Student: The target is a WYL domain-containing protein: MWMDTACDALAQGKVLELQYSGYSRCVEVHAVGISTKGNLVMRVWQIRGGSVSGEAVGWKLMNTDDASGAVILDEGSQAPRPGYKPGDRGMSSIRAEL

The starting nanobody is: EVQLVESGGGVVQPGGSLRLSCAASGFTISEVAMYWYRQAAGIERELIATIFRRGFLYYVDSVKGRFTISRDNSENTMYLQMNSLRAEDTGLYYCARRDYGPPGSYYWGQGTLVTVSS

This is the structural model for those sequences.
Amino acid sequence: MWMDTACDALAQGKVLELQYSGYSRCVEVHAVGISTKGNLVMRVWQIRGGSVSGEAVGWKLMNTDDASGAVILDEGSQAPRPGYKPGDRGMSSIRAEL
Amino acid sequence: EVQLVESGGGVVQPGGSLRLSCAASGFTISEVAMYWYRQAAGIERELIATIFRRGFLYYVDSVKGRFTISRDNSENTMYLQMNSLRAEDTGLYYCARRDYGPPGSYYWGQGTLVTVSS
């Protein structure tokens, strides 16, 4: 279950590795919830990997429907990253957040 | 100043119960994610349970069904109810919250010792 895996990574404070939109990525989960468009999403800080936009590091709002291959790594998450604000405006409902 | 003070540890026989408390000051406990960790001798601290600000609960597999995390917002206190205790639960139990300043940092309590032995 993608949402459960994202919540687990968030709670454990560990990096999540996944395939997203054709790229392998490593991310630090900050919040898990439902977007304003009704999609299951997570707010993450990408620390490495590829990206459609070319921005390999920074804030992303990832739709779990576009994710596959999620693995929780032993690597420690440094979340929350600077600029994180609880109450993500991209989410209509927040299940878990830092 | 953020402070976390654990209490309720003690010696208990296998199968017994204990309730740990984490009294918080310097912040509102319901506005942050709160964590219970434990540390057995010779082992790194391990997460055991989390209560997120919106009430979502997380437990590691080894404590699911036996431990319950909760909070009392009027007392600004978090609890860990530990039932069906086993020898492997022996260790120093810490409450924690994230420090939103430096990345990857936590505020920790001093710990409360739980010993499960015959």
């Amino acid at each position: 279950m993608w949402m459960d895996t994202a919540c687990d990574a968030l709670a454990q404070g560990k990096v999540l590795e996944l395939q997203y939109s054709g790229y392998s990525r490593c991310v630090e989960v900050h919040a898990v919830g439902i977007s304003t468009k009704g999609n299951l999403v997570m707010r993450v800080w990408q620390i490495r990997g590829g990206s459609v936009s070319g921005e390999a590091v920074g804030w992303k709002l990832m739709n779990t429907d576009d994710a596959s291959g999620a693995v929780i790594l032993d690597e420690g998450s440094q979340a929350p990253r600077p600029g994180y604000k609880p109450g993500d405006r991209g989410m209509s409902s927040i299940r878990a957040e830092l | 100043e953020v402070q976390l003070v654990e209490s309720g540890g003690g010696v208990v026989q296998p199968g017994g119960s204990l309730r740990l408390s984490c009294a918080a000051s310097g912040f509102t406990i319901s506005e942050v994610a709160m964590y219970w960790y434990r540390q057995a001798a010779g082992i790194e601290r391990e997460l055991i349970a989390t209560i997120f600000r919106r009430g979502f609960l997380y437990y590691v597999d080894s404590v699911k069904g036996r431990f319950t995390i909760s909070r009392d917002n009027s007392e600004n206190t978090m609890y860990l109810q530990m039932n069906s205790l086993r020898a492997e639960d022996t260790g120093l139990y810490y409450c924690a919250r994230r420090d939103y300043g430096p990345p990857g940092s936590y505020y920790w309590g001093q710990g409360t010792l739980v010993t499960v032995s015959s």

Tutor: All structures and binding effects here are predictions from modelled interfaces, not measurements.

Student: Where does R to Y at binder position 53 land relative to the template, our best design so far?

Tutor: It is predicted to land below it. R53 contacts target P86, forms a salt bridge with E97 and hydrogen-bonds to the L98 backbone. Tyrosine lacks the charge for that bridge, and the variant has no reliable pose.

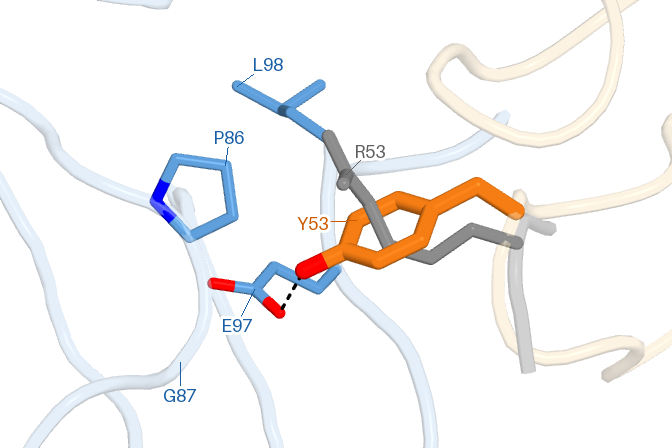
R (gray) to Y (orange) at position 53, with target P86, E97 and L98 in blue. Dashes in these pictures mark polar contacts in a single prediction; only those that persist from model to model count as bonds in the text.

Student: With Y to R at position 100, would binding get stronger?

Tutor: No, it is predicted to weaken. Y100 lies against target P80 and L98. Arginine's placement is uncertain, but those nonpolar neighbours probably prefer a ring to a charge.

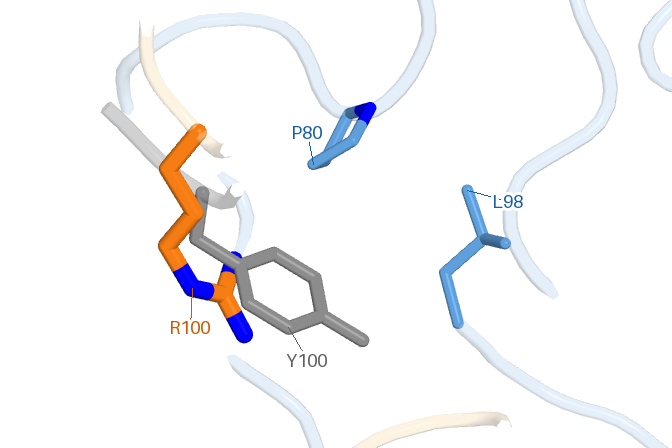
Y to R at position 100, with target P80 and L98.

Student: Claim: Y to R at position 35 makes a better binder. Agree or disagree?

Tutor: Disagree; predicted binding is worse. Y35 only grazes target A11 and L98, and arginine cannot be placed reliably, so contacts don't explain the loss.

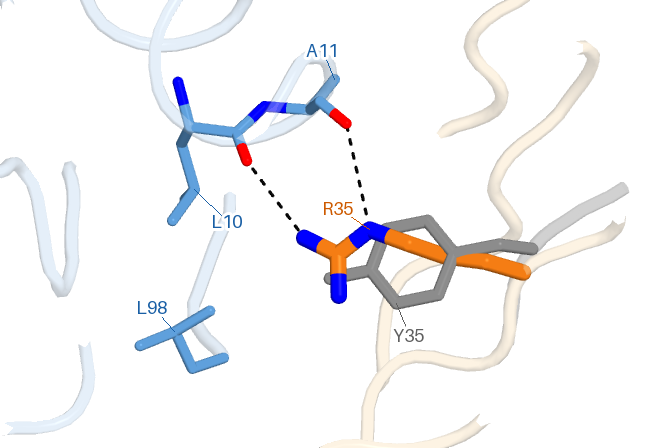
Y to R at position 35, with target L10, A11 and L98.

Student: Predict how R to V at position 53 affects complex formation.

Tutor: It is predicted to be disfavoured. The pose is unclear, but short, nonpolar valine cannot reproduce arginine's side-chain bonds to the target.

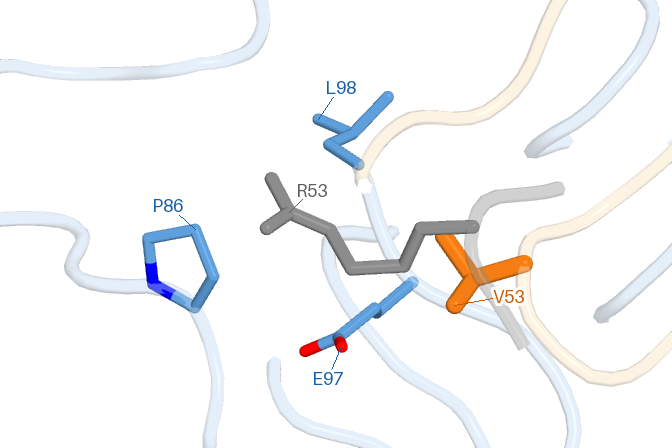
R to V at position 53, with target P86, E97 and L98.

Student: Is Y to H at position 58, with P to L at position 103, good or bad news?

Tutor: Bad: predicted binding suffers. Y58 touches target D8, A11 and Q12, hydrogen-bonding to Q12, while binder P103 rests on target Q78. With two replacements and no dependable pose, neither can be singled out.

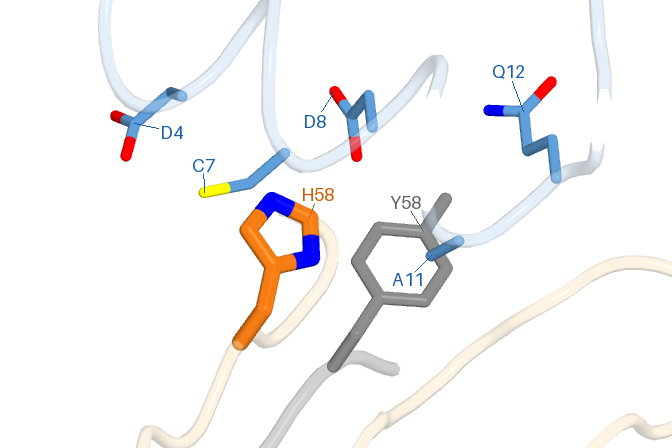
Y to H at position 58, with target D8, A11 and Q12.

Student: Where does Y to F at position 58, with P to S at position 103, land?

Tutor: Below the template in predicted binding. Phenylalanine lacks the hydroxyl for bonding to target Q12, and serine may loosen the binder's CDR3 loop. Either could matter, and the pose is uncertain.

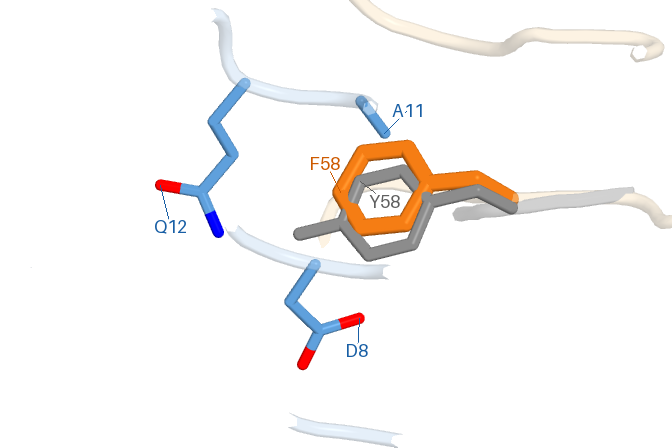
Y to F at position 58, with target D8, A11 and Q12.

Student: Would F to L at position 56, with Y to R at position 100, strengthen binding?

Tutor: No, it is expected to weaken. The binder gives up one ring against target C7 and R95 and another against P80 and L98, and no trustworthy pose emerges.

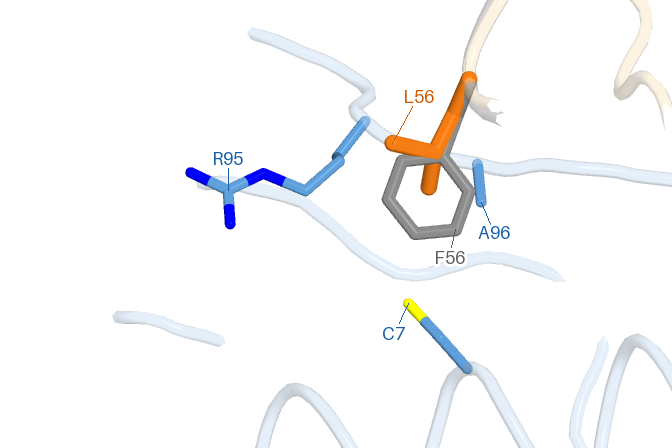
F to L at position 56, with target C7, R95 and A96.

Student: Claim: R to N at position 54 beats the template. Agree or disagree?

Tutor: Disagree; it is predicted to be about equal. R54 contacts target I94 and forms a salt bridge with E97. Asparagine instead hydrogen-bonds to the target backbone at I94 and R95, apparently an even trade. The template keeps R54.

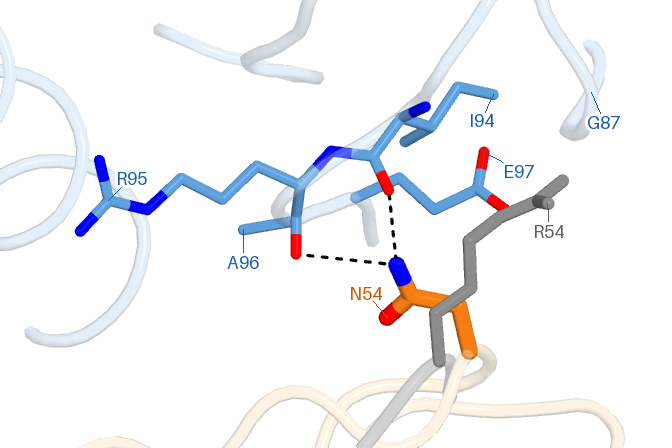
R to N at position 54, with target I94, R95 and E97.

Student: Predict the effect of P to M at position 103.

Tutor: Complex formation is predicted to be disfavoured. Methionine's contacts are unresolved. Proline touches target Q78, and its rigidity may help neighbouring binder G104 make a backbone hydrogen bond to that same residue.

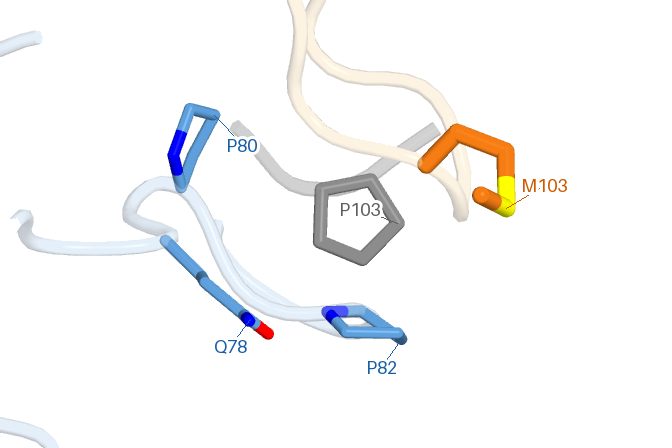
P to M at position 103, overlaid on the earlier pose, with target Q78, P80 and P82.

Student: Is R to F at position 53 good or bad news?

Tutor: Bad: modelled binding drops, with no convincing pose. Phenylalanine offers bulk without hydrogen-bond donors, suggesting that size alone cannot satisfy the target around E97 and L98.

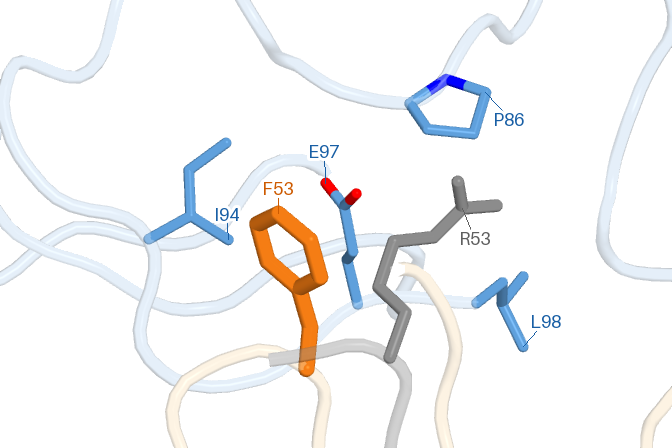
R to F at position 53, with target P86, E97 and L98.

Student: Where does R to Y at position 98 land?

Tutor: Below the template, by prediction. Binder R98 hydrogen-bonds to the target's A79 backbone and leans on P80. A stiff ring may not reach that backbone as arginine does, though its placement is uncertain.

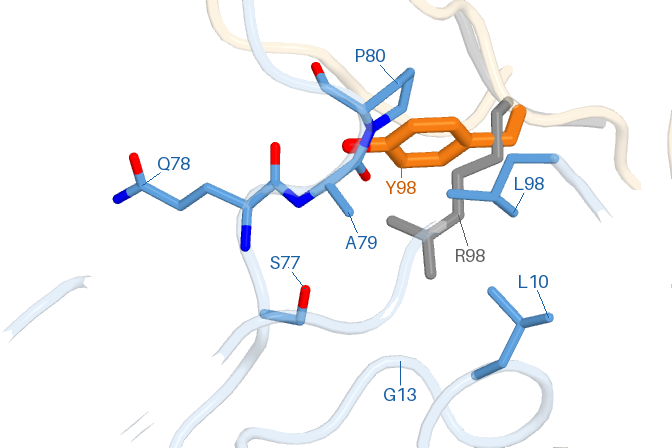
R to Y at position 98, overlaid on the earlier pose, with target Q78, A79 and P80.

Student: Would F to L at position 56 alone strengthen binding?

Tutor: No, predicted binding weakens. Leucine's contacts are unclear, but this round isolates the replacement, suggesting that target C7 and R95 favour a broad aromatic face.

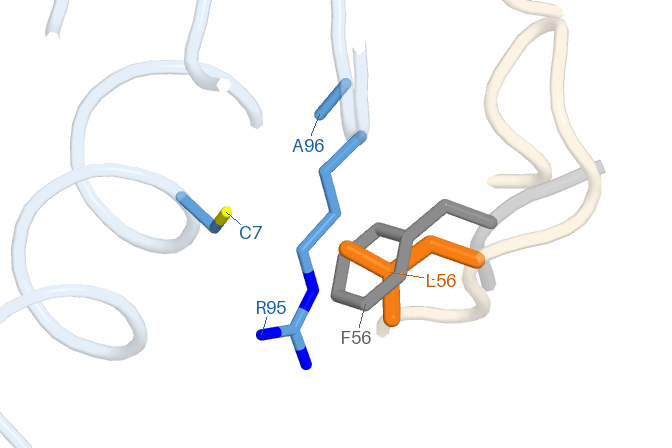
F to L at position 56, with target C7, R95 and A96.

Student: Claim: P to V at position 103 makes a better binder. Agree or disagree?

Tutor: Disagree; predicted binding is worse. Valine is close to proline in size yet gives no reliable pose, again suggesting that loop shape matters beside target Q78.

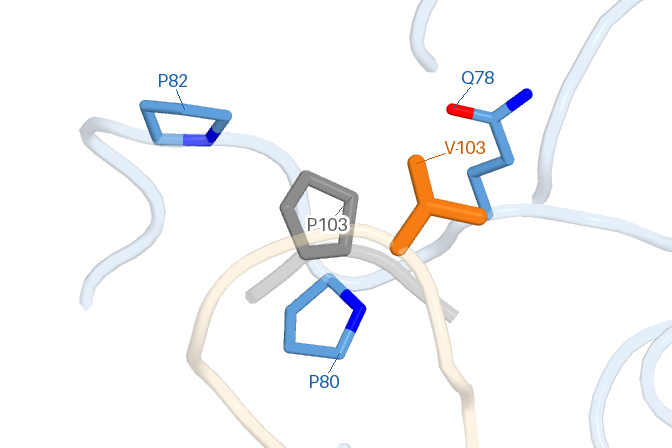
P to V at position 103, with target Q78, P80 and P82.

Student: Predict the effect of F to T at position 52.

Tutor: Complex formation is predicted to be strongly favoured, and this variant becomes the template. F52 presses against target L10, A11 and A96, which threonine only brushes. However, binder T50 and F56 now contact target A11, with T50 hydrogen-bonding to its backbone, while binder Y58 loses contact with target D8. The bulky ring may have been holding its neighbours off the target helix.

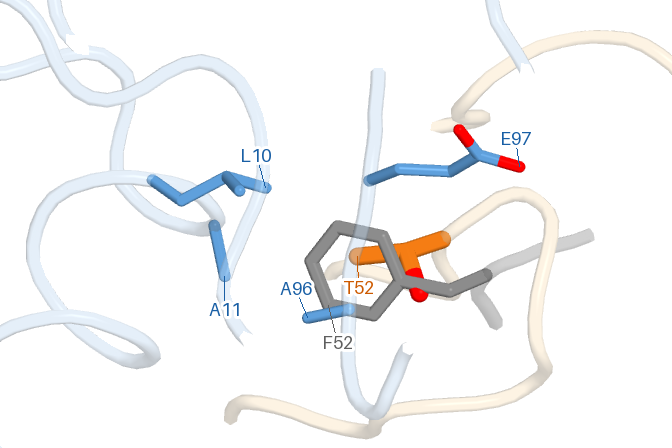
F to T at position 52, with target L10, A11 and A96.

Student: Is F to Y at position 56, with R to K at position 98, good or bad news?

Tutor: Good: predicted binding rises, and both enter the template. Y56 keeps the ring's contacts with target C7, A11 and A96, adding R95 and a hydrogen bond to D8. Binder K98 keeps the bond to target A79's backbone, drops one to S77 and touches P80. Binder R53 also regains its salt bridge with target E97, absent from the previous template. Neither replacement can take sole credit.

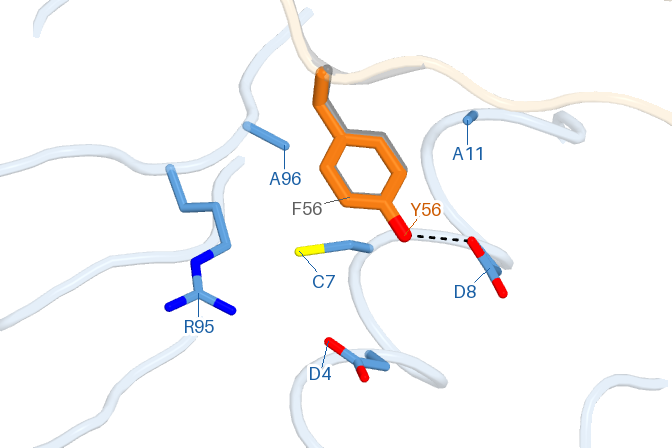
F to Y at position 56, with target C7, D8, A11 and R95.

Student: Where does R to G at position 53 land?

Tutor: Below the template in predicted binding. Glycine only skims target L98, and the binder shifts. Despite new contacts from binder T52 and R54, Y56 loses target C7 and D8, and R54 loses target I94. Arginine seems to anchor the pose.

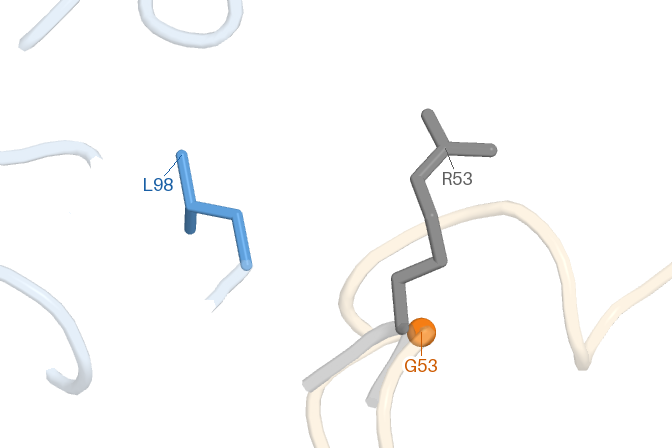
R to G at position 53, with the old binder overlaid on the new pose beside target L98.

Student: With T to L at position 52, would binding get stronger?

Tutor: Yes, it is predicted to strengthen, so the replacement is kept. Leucine settles against target L10 and A11, which threonine hardly reaches, although binder R53 loses its salt bridge. Leucine plausibly fills this nonpolar spot without phenylalanine's crowding.

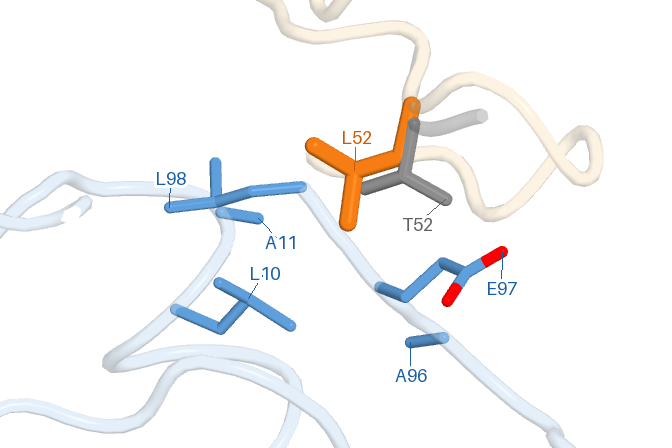
T to L at position 52, with target L10, A11 and A96.

Student: Claim: S to G at position 30, with Y to M at position 56, beats the template. Agree or disagree?

Tutor: Disagree; it is predicted to bind worse. Position 30 makes no lasting contact either way. Methionine keeps target C7 but loses A11, A96 and the D8 hydrogen bond, the likelier cause, though not isolated here.

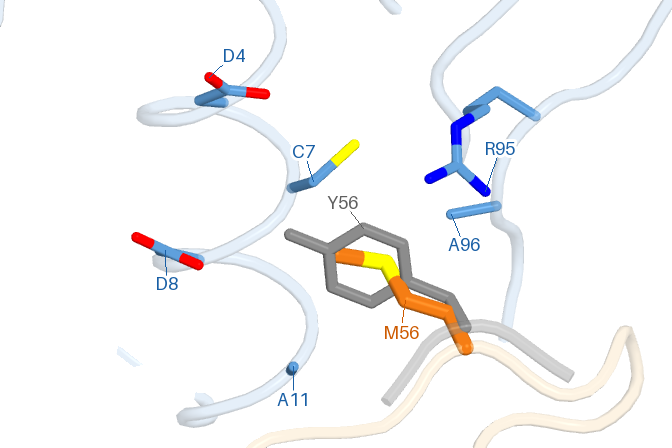
Y to M at position 56, with target C7, D8, A11 and A96.

Student: Predict the effect of T to V at position 50, with L to M at position 52.

Tutor: Complex formation is predicted to be disfavoured. Valine still touches target A11 but cannot hydrogen-bond to its backbone, while methionine adds contact with target L98. The lost bond may outweigh that gain, but either replacement could be responsible.

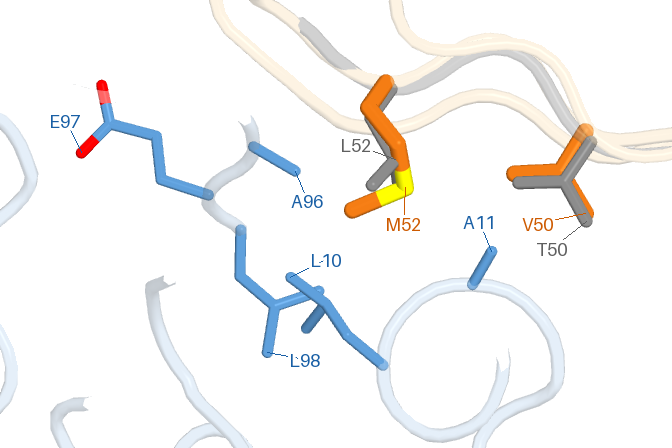
T to V at position 50 and L to M at position 52, with target L10, A11 and L98.

Student: Which design is best overall?

Tutor: The one carrying L52, Y56 and K98, predicted to bind far better than the start: EVQLVESGGGVVQPGGSLRLSCAASGFTISEVAMYWYRQAAGIERELIATILRRGYLYYVDSVKGRFTISRDNSENTMYLQMNSLRAEDTGLYYCARKDYGPPGSYYWGQGTLVTVSS

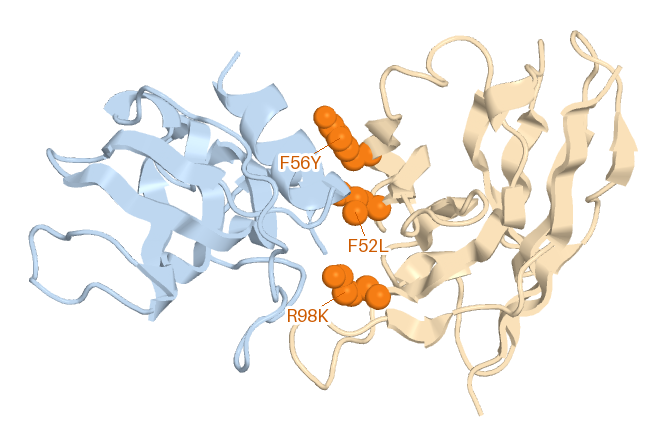
The final complex, with the target pale blue, the binder pale orange and changed side chains as orange spheres.

Student: What does this target want from a binder?

Tutor: Against the target helix, the predictions favour a binder with a hydrogen-bonding T50, a medium nonpolar L52 and tyrosines at 56 and 58. Near target E97 and L98 they favour arginine at 53, while 54 accepts arginine or asparagine. Along target Q78 to P80 they favour a long, flexible donor at binder position 98, aromatic Y100, and P103 beside G104. They argue against phenylalanine at 52, arginine at 35 or 100, losing the ring at 56, and replacing R53 or P103.